# An antibody Fv against a bacterial restriction endonuclease

The target was a restriction endonuclease from an unclassified member of the Eubacteriales.

Target sequence: MDGREFERFCAMLLQKNGFTKVQLTQASGDQGVDILAEKGGVQYAIQCKCYSSDLGNTPVQEVNAGRMIYGRHVGVVMTNRYFTRGAKEAAAQTNVLLWDRDTMKDFMRNI

Starting Fv, numbered sequentially along each chain: VH: EVKLVESEGGLVQPGSSMKFSCTASGFNIDGYIMAWVRQVPGKGLEWVANIYPFVDLEDYLDSLKSRFIISRDNAKNILYLQMSSLKSEDTATYYCARYDLLGLLNYWGQGTTLTVSS VL: DIVMTQSQKFMSTSVGDRVSVTCKASQNVGNNLAWYQQKPGQSPKALIYSASKRHSGVPDRFTGSGSGTDFTLTINNVQSEDLAYFCQQTRRRKPTFGGGTKLEIK

The two are predicted to dock like this:
């Protein structure tokens, strides 16, 4: 599975879950942001990670920087895995949400 | 070219078990929602089960949940349907199918027939 | 479960005719409705999604309409190979299908 397939799948999940203006960004080098989306007046910058292990704090730092460059209210790391304590601590100190495997399963229940 | 090929069907007695496989080519099943759908001759389609990519989630038609198991082997690119405690009402053509990214069942195998009869 | 009903099992028609196939949902599905065509001995083929949008490569003689609970597939210029049509709700991830409508070509 390449990362673009995962990103497209995530974009479809967001569309099915009430997000609007869902856009895939250009390939790598887009400031750690894979998807732009909106819901309820909130503008999101989302990084999608399809890994075989749990995610540390690096994606959190990347999407927070990318969120500011794209001028978005909230950053998100979205993954089919879980987050380490370090990732959770980093997110708590920034405007970054962590959408883990359980969150993905909730989104999938609406399709 | 997306291609789905179901294993050979069969005639079995009530109470028997049977397993269908579906070999996929032209795409990797690990990135897509895969499904089994069945059709009784001369009647409509009945969805049987979905298996979802990236997470450990499967859905079943409620009446089949206790007897049917959908699974996949991502390395071999094969989808399975394990059927147990078969009844005459399970007699149908079974299709392996893939959802597209619009959420539409748009890629189907040729179908394989299960007949459950004494 | 959302029950999909196609009240007409068979419809007699002729090549060149215009035919409307109807489908009712037991609950509001918005525009989350698909139509499929099935020829004898073949697997289903997607025609319409989101109630009215034609799938890639589908001729414009196929038109979907409706929303909520009442849906129509209109087939212009019926051809000798237009045989069976099924609706499907796509509102929920556990799909349900209508019983199908078979065109009997005279």
């Amino acid at each position: 599975m390449d990362g673009r397939e995962f990103e497209r799948f995530c974009a479809m999940l967001l569309q099915k879950n009430g997000f609007t203006k869902v856009q895939l960004t250009q390939a790598s080098g887009d400031q750690g942001v894979d998807i732009l989306a909106e819901k309820g007046g909130v503008q999101y910058a989302i990084q999608c990670k399809c890994y075989s292990s749990d995610l540390g704090n690096t994606p959190v730092q990347e999407v927070n920087a990318g969120r500011m460059i794209y001028g978005r209210h909230v950053g998100v790391v979205m993954t089919n895995r879980y987050f380490t304590r370090g990732a959770k601590e980093a997110a708590a100190q920034t405007n970054v949400l962590l959408w883990d495997r359980d969150t993905m399963k909730d989104f999938m229940r609406n399709i | 070219e997306v291609k789905l090929v179901e294993s050979e069907g069969g005639l079995v007695q009530p109470g028997s078990s049977m397993k269908f496989s579906c070999t996929a080519s032209g795409f990797n099943i690990d990135g897509y929602i895969m499904a089994w759908v069945r059709q009784v001759p001369g009647k409509g389609l009945e969805w049987v089960a979905n298996i979802y990519p990236f997470v450990d989630l499967e859905d079943y038609l409620d009446s089949l949940k206790s007897r049917f198991i959908i699974s996949r082997d991502n390395a071999k690119n094969i989808l399975y349907l394990q059927m147990s405690s078969l009844k005459s009402e399970d007699t149908a053509t079974y299709y392996c199918a893939r959802y597209d990214l619009l959420g539409l069942l748009n890629y189907w195998g040729q179908g394989t027939t299960l007949t459950v009869s004494s | 479960d959302i029950v999909m009903t196609q009240s007409q099992k068979f419809m007699s028609t002729s090549v060149g005719d215009r035919v409307s196939v109807t489908c009712k949902a037991s609950q509001n599905v918005g525009n989350n409705l698909a139509w499929y065509q099935q020829k004898p001995g073949q697997s289903p083929k997607a025609l319409i999604y989101s109630a009215s949008k034609r799938h890639s490569g589908v001729p414009d003689r196929f038109t979907g309409s409706g929303s909520g609970t009442d849906f129509t597939l209109t087939i212009n210029n019926v051809q000798s190979e237009d045989l069976a049509y099924f609706c499907q709700q796509t509102r929920r991830r556990k799909p349900t299908f209508g019983g199908g409508t078979k065109l009997e070509i005279k």

All complexes were computer models, and the binding outcomes drawn from them were predictions rather than measurements.

## The heavy-chain loops and the target helices

The first mutant, heavy Pro53Phe/Leu101Ile, bound far less favorably in simulations than the starting design, the initial template. Heavy Pro53 had rested against target Phe9, and heavy Leu101 against target Arg8. The mutant could not be placed reliably on the target, so its contacts were unknown. Losing the proline may have reshaped CDR-H2, although either change could have been responsible.

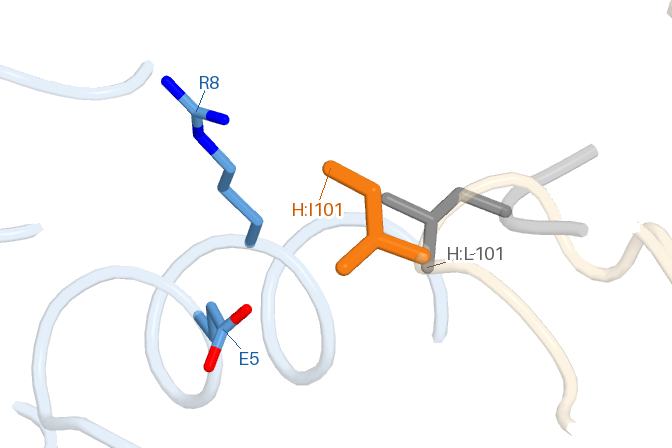
Heavy Leu101Ile beside target Glu5 and Arg8, with the old side chain gray, the new one orange and target residues blue. Dashes in these pictures mark polar contacts in a single prediction; some don't hold up in repeat predictions, and the text doesn't count them.

When introduced into the template, heavy Asp30Glu/Phe54Pro severely impaired predicted binding, and no dependable binding geometry emerged. Heavy Asp30 had lain near the like charge of target Glu5, a mismatch that glutamate would preserve. Heavy Phe54 had nestled among target Met1, Phe6, Phe9 and Cys50, with a backbone hydrogen bond to target Arg101. Proline probably could not fill that hydrophobic site, and it would also restrict the backbone.

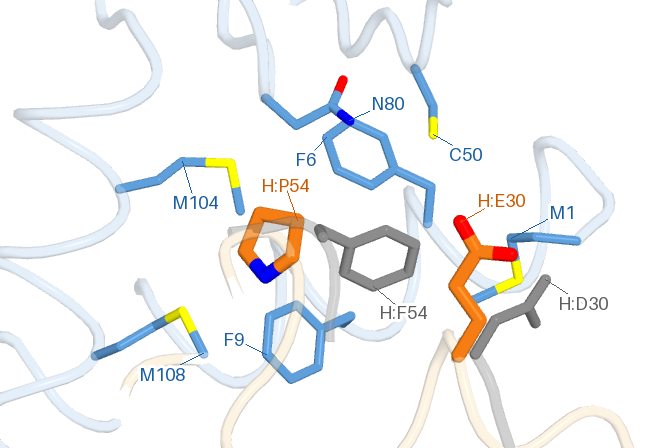
Heavy Phe54Pro and Asp30Glu, laid onto the earlier pose, with target Met1, Phe6, Phe9 and Cys50.

For heavy Asp56Glu/Gly103Leu, computed binding was much stronger than that of the template. Heavy Gly103 in CDR-H3 had made no lasting contact, whereas leucine reached target Met12, Lys16 and Ile111. Heavy Glu56 lost the aspartate's salt bridge to target Arg101 and only grazed that residue and Lys105. Elsewhere, heavy Tyr52 gained contact with target Ile111, and heavy Phe54 a backbone hydrogen bond to target Asn80. The added nonpolar contact plausibly outweighed the lost ion pair. This mutant became the template.

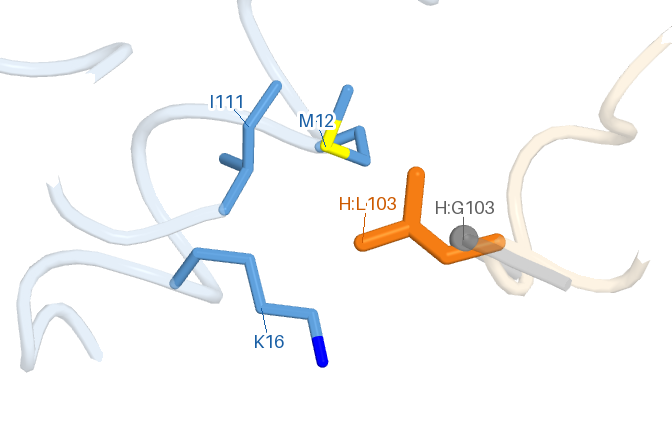
Heavy Gly103Leu with target Met12, Lys16 and Ile111.

Predicted binding by heavy Glu56Gly/Leu57Phe trailed that of the template by a wide margin. Heavy Gly56 scarcely reached target Arg101, and heavy Phe57 lay against target Met108, as leucine had. Neighboring heavy Val55 shifted from target Lys105 to Met104 and gained a backbone hydrogen bond to target Arg101. These contacts did not readily explain so large a loss, though glycine removed a negative charge beside two basic residues and may have loosened the loop.

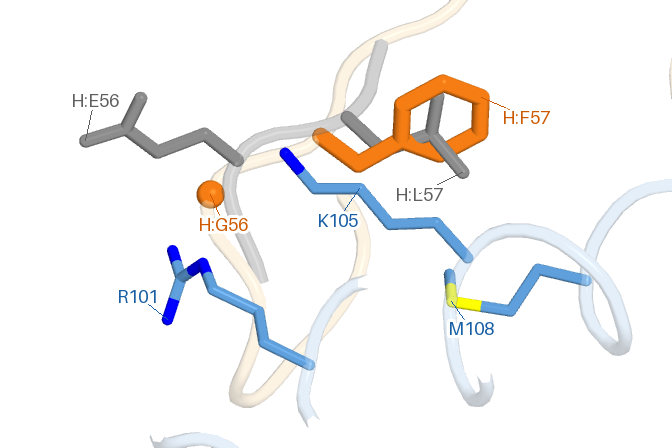
Heavy Leu57Phe and Glu56Gly with target Arg101, Lys105 and Met108.

Once heavy Glu56Asp and light Pro95Ala were in the sequence, predicted affinity was higher. The restored aspartate formed salt bridges with target Arg101 and Lys105, suggesting that the shorter acid positioned its charge better. Light residue 95 had no steady contact before or after, although an indirect effect remained possible. Heavy Phe54 also gained contact with target Met104, heavy Leu101 with target Phe9, and light Asn32 hydrogen-bonded to target Lys16. Both changes entered the template.

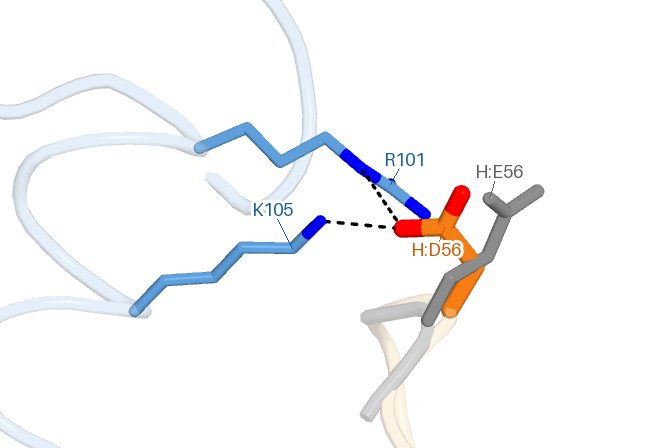
Heavy Glu56Asp with target Arg101 and Lys105.

## The target surface from Met1 to Lys16

In simulations, the mutant combining heavy Pro53Ile with light Asn32Tyr bound far less favorably than the template. The changes replaced the proline lying on target Phe9 and the CDR-L1 amide bonded to target Lys16. Both new side chains were bulkier, but without a trustworthy model of the complex the cause remained open.

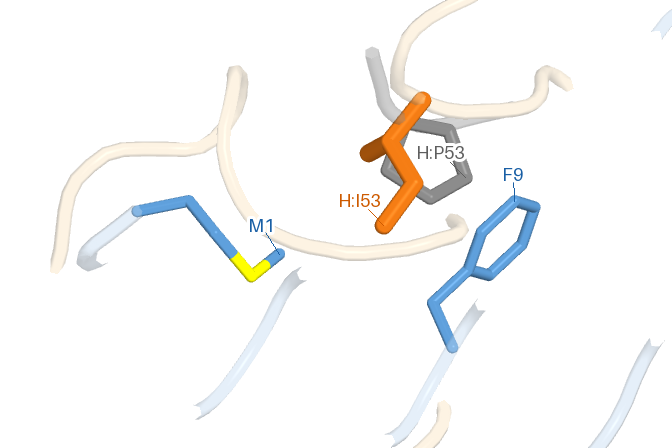
Heavy Pro53Ile with target Met1 and Phe9.

Introducing heavy Gly31Arg/Leu101Gly impaired predicted binding. Heavy Gly31 had only brushed target Glu5, while arginine formed a salt bridge with it and also contacted target Asp2. The close approach of heavy Asp30 to target Glu5 disappeared too. However, heavy Gly101 gave up the leucine's contacts with target Arg8 and Phe9 and hardly reached Met12, while heavy Phe54 lost target Met104. Better charge pairing apparently did not repay the lost packing.

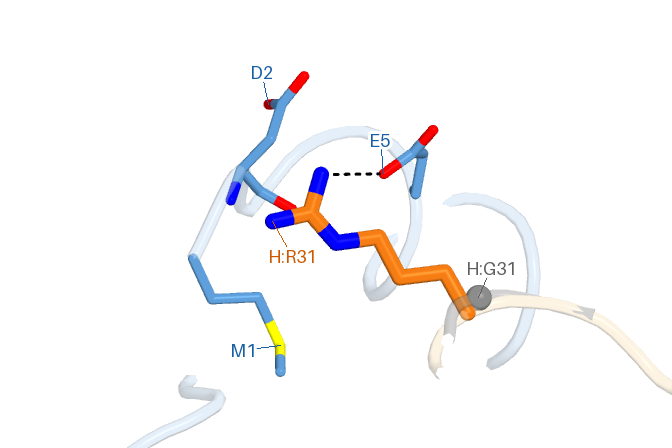
Heavy Gly31Arg with target Met1, Asp2 and Glu5.

For heavy Phe54Met with light Asn32Asp, computed binding was much weaker than that of the template, and the Fv found no convincing placement. The heavy Phe54 ring had engaged target Phe6, Phe9, Cys50 and Met104, and flexible methionine may have been a poor substitute for its flat face. Light Asp32 might in principle have paired with target Lys16, the asparagine's partner, but its separate effect was unknown.

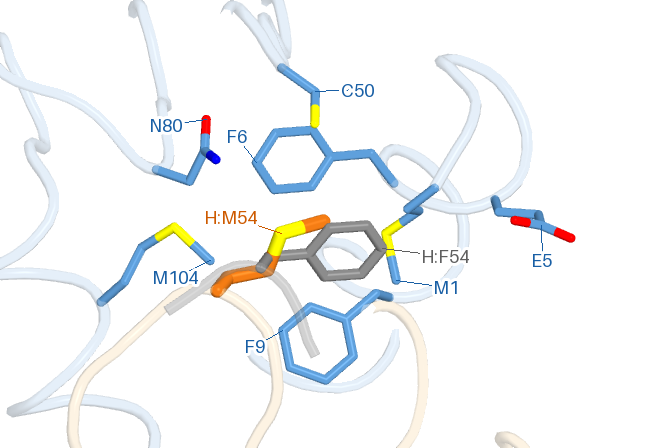
Heavy Phe54Met with target Met1, Phe6, Phe9, Cys50 and Met104.

## CDR-L3 and the target's C-terminal end

Predicted binding by light Arg92Lys/Arg93Ala surpassed that of the template. Light Arg92 had only skimmed target Arg109 and Ile111, whereas lysine hydrogen-bonded to the backbone of target Asn110. Light Ala93 still touched target Ile111, but lost the arginine's backbone hydrogen bond to it and the contact with target Met108. Heavy Leu57 gained target Arg109, and a backbone hydrogen bond from light Arg91 to target Lys16 replaced the bond from light Asn32. Heavy Leu103 no longer packed against target Lys16 or Ile111. Less bulk and positive charge may have let the Fv settle better against this basic surface. The pair was carried forward.

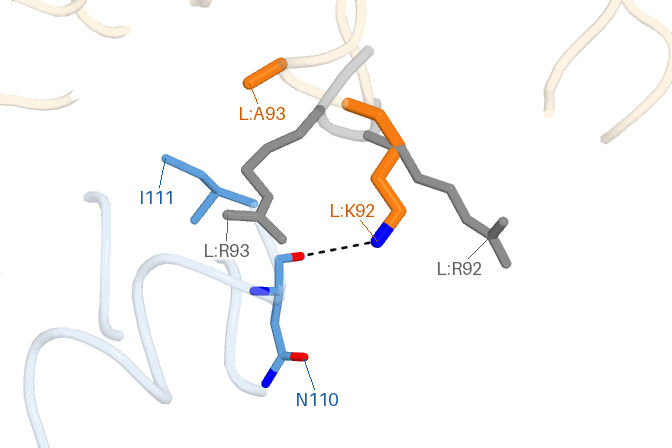
Light Arg93Ala and Arg92Lys with target Asn110 and Ile111, the old binder laid onto the new pose.

## The hydrophobic patch and its borders

With heavy Phe54Tyr/Asp56Val in the sequence, predicted affinity was essentially unchanged, and the template was retained. Tyrosine kept the ring's packing partners and added target Asn80, though the backbone hydrogen bond to target Arg101 was lost. Valine gave up the salt bridge to target Arg101 but kept a backbone hydrogen bond to target Lys105, while heavy Leu103 regained target Lys16. The salt bridge thus seemed dispensable, at least alongside tyrosine.

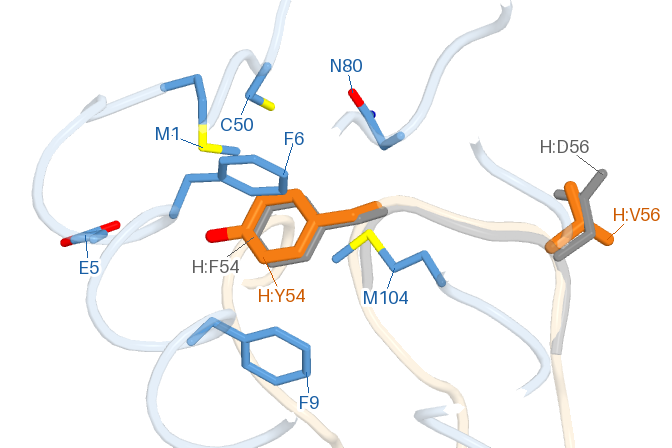
Heavy Phe54Tyr and Asp56Val with target Met1, Phe6, Phe9, Cys50, Asn80 and Met104.

In the modelled complex, heavy Tyr32Asn with light Thr90Leu bound about as favorably as the template and was not adopted. Heavy Asn32 lost the tyrosine's marginal contact with target Glu5. Light Leu90 made a backbone hydrogen bond to target Lys16, which threonine had merely grazed. Heavy Leu103 also met that lysine, while heavy Asp56 lost its backbone bond to target Lys105. The small gains and losses appeared to cancel.

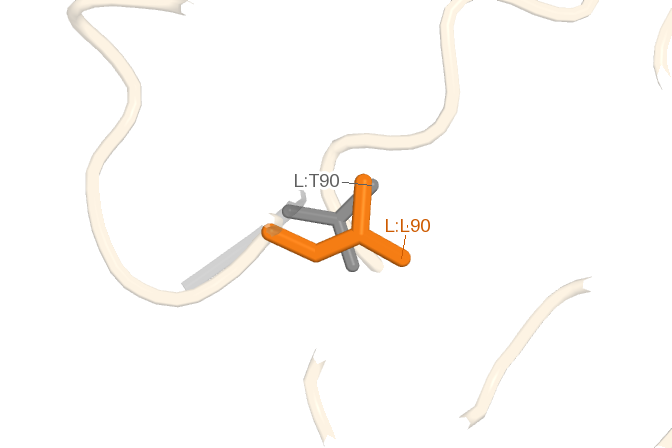
Light Thr90Leu, with no target residue near enough to be drawn.

When placed in the template, heavy Pro53Leu/Phe54Leu weakened predicted binding. Heavy Leu53 kept target Phe9 and added Met1. Heavy Leu54 contacted target Met1, Phe6, Cys50 and Asn80, but lost Phe9, Met104 and the backbone bond to Asn80. Heavy Ile33 also parted from target Phe9, and heavy Val55 from target Met104. Hydrophobicity alone seemed insufficient without the shape of the proline and aromatic ring.

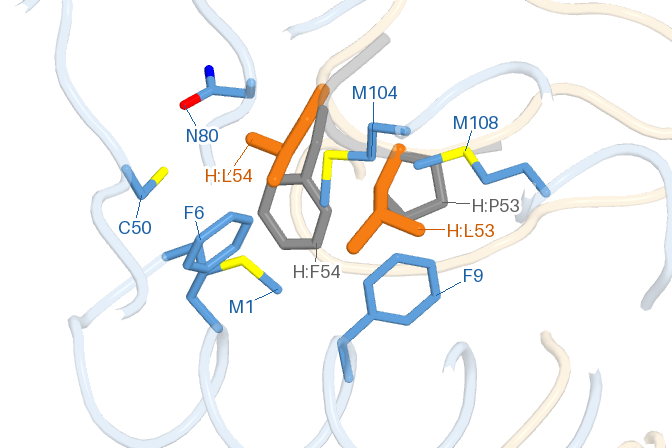
Heavy Phe54Leu and Pro53Leu with target Met1, Phe6, Phe9, Cys50 and Met104.

For heavy Val55Asp/Leu57Val, modelled binding was far weaker than that of the template. Heavy Val55 had fitted against target Arg101, Met104, Lys105 and Met108, whereas aspartate made only glancing contact with Arg101. Heavy Val57 kept target Met108 but exchanged Arg109 for Lys105. Heavy Phe54 lost target Met1, Cys50 and its bond to Asn80 while gaining Met108, and heavy Asp30 bonded to the backbone of target Met1. Despite the nearby positive charges, heavy position 55 probably faced methionines and the nonpolar stems of basic side chains, a poor setting for a carboxylate.

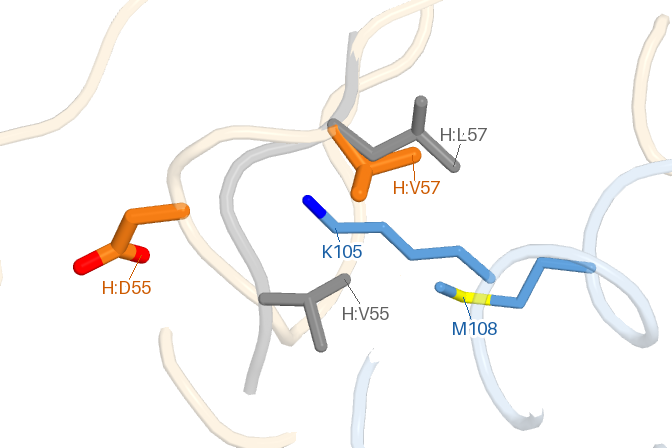
Heavy Val55Asp and Leu57Val with target Lys105 and Met108, the old binder laid onto the new pose.

Computed binding by heavy Ile33Trp/Asp56His fell far behind that of the template. Tryptophan kept the isoleucine's contact with target Phe9 and added Met12 and Ile111, while heavy Tyr32 gained a hydrogen bond to target Glu5. Histidine kept the backbone bond to target Lys105 but lost the salt bridge to Arg101. Heavy Tyr52 lost target Ile111, and heavy Phe54 and Val55 both lost target Met104. Because loss of the salt bridge had been tolerated earlier, displacement of CDR-H2 by the large indole was a plausible cause, though histidine could have contributed.

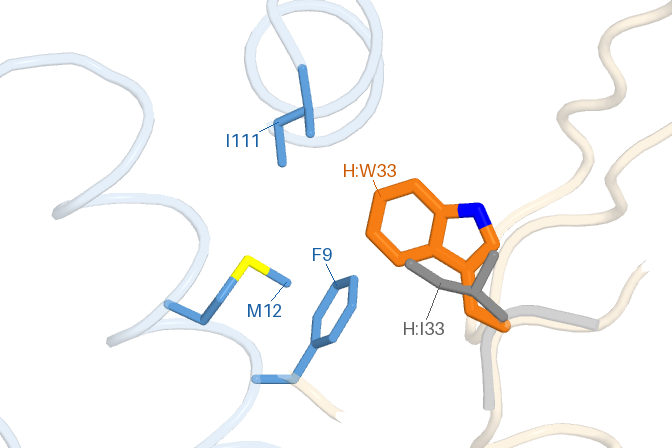
Heavy Ile33Trp with target Phe9, Met12 and Ile111.

Once heavy Tyr52Phe/Leu103Phe was present, expected affinity stayed about the same, and the template was kept. Heavy Phe52 contacted target Met108 and Ile111 as tyrosine had, suggesting that the hydroxyl mattered little. Heavy Phe103 lay against target Met12, Lys16 and Ile111, where leucine had by then only brushed Lys16. The contacts did not explain why this extra packing brought no net gain.

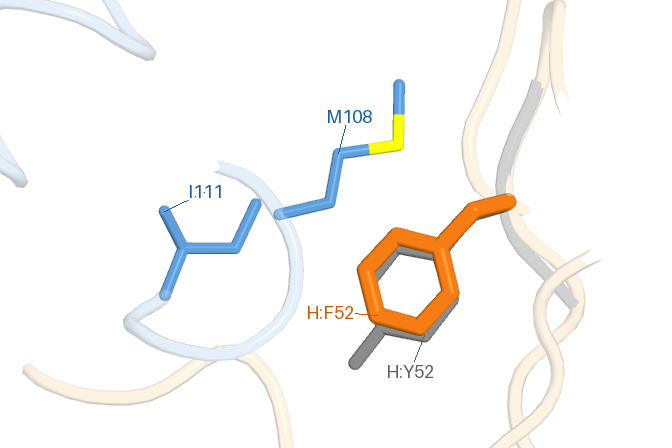
Heavy Tyr52Phe with target Met108 and Ile111.

In simulations, heavy Phe54Ala with light Ala93Asp bound far less favorably than the template. Heavy Ala54 retained the backbone hydrogen bonds to target Asn80 and Arg101, but of the ring's packing partners only target Phe6 remained. Heavy Pro53, Val55 and Leu57 picked up target Met1, Asn80 and Lys105, respectively, although the valine lost target Met104. Light Asp93 stayed against target Ile111 and added a backbone hydrogen bond to it, while light Lys92 lost its bond to target Asn110. The vacated hydrophobic site was the likelier cause, but the changes were not tested separately.

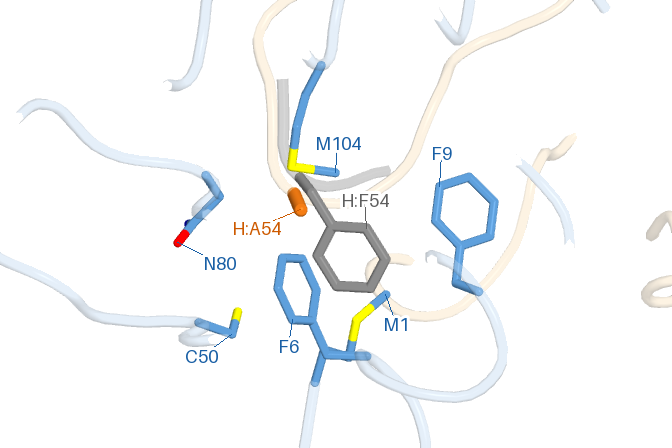
Heavy Phe54Ala with target Met1, Phe6, Phe9, Cys50, Asn80 and Met104.

## The interface as a whole

The best design carried heavy Gly103Leu and light Arg92Lys/Arg93Ala/Pro95Ala, with heavy Asp56 restored. It was predicted to bind far better than the starting Fv, and its interface was modelled with confidence.

Final sequence: VH: EVKLVESEGGLVQPGSSMKFSCTASGFNIDGYIMAWVRQVPGKGLEWVANIYPFVDLEDYLDSLKSRFIISRDNAKNILYLQMSSLKSEDTATYYCARYDLLLLLNYWGQGTTLTVSS VL: DIVMTQSQKFMSTSVGDRVSVTCKASQNVGNNLAWYQQKPGQSPKALIYSASKRHSGVPDRFTGSGSGTDFTLTINNVQSEDLAYFCQQTRKAKATFGGGTKLEIK

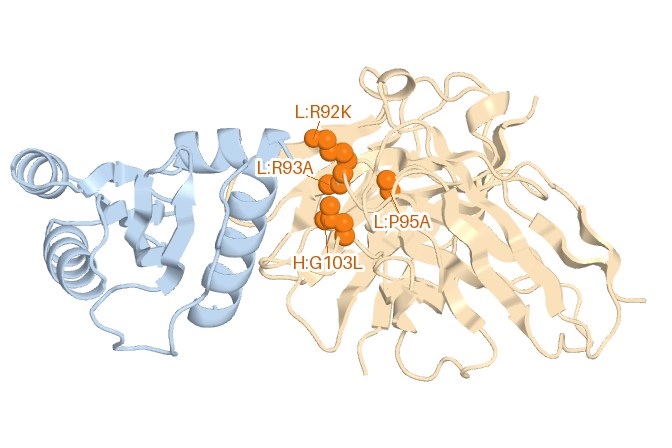
The final complex, with the target pale blue, the binder pale orange and side chains differing from the start as orange spheres.

The predictions favored a largely hydrophobic interface centered on CDR-H2. Heavy position 54 was best served by an aromatic ring, phenylalanine or tyrosine, among target Met1, Phe6, Phe9, Cys50 and Met104. Around it they favored heavy Pro53, Ile33 and Leu101 against target Phe9, and heavy Val55, Leu57 and an aromatic residue 52 against target Met108. Aspartate suited heavy position 56 beside target Arg101 and Lys105 without appearing essential. At the edges, the favored designs had leucine or phenylalanine at heavy 103, and light Lys92 and Ala93 near target Asn110 and Ile111.

The changes to avoid were nonaromatic residues at heavy 54, replacement of heavy Pro53, an acid at heavy 55, glycine at heavy 56 or 101, and large rings at heavy 33 or 57. Because every mutant carried two changes, these preferences remained inferences from pairs. Overall, new contacts at the rim did not rescue predicted binding when the central nonpolar packing was disturbed.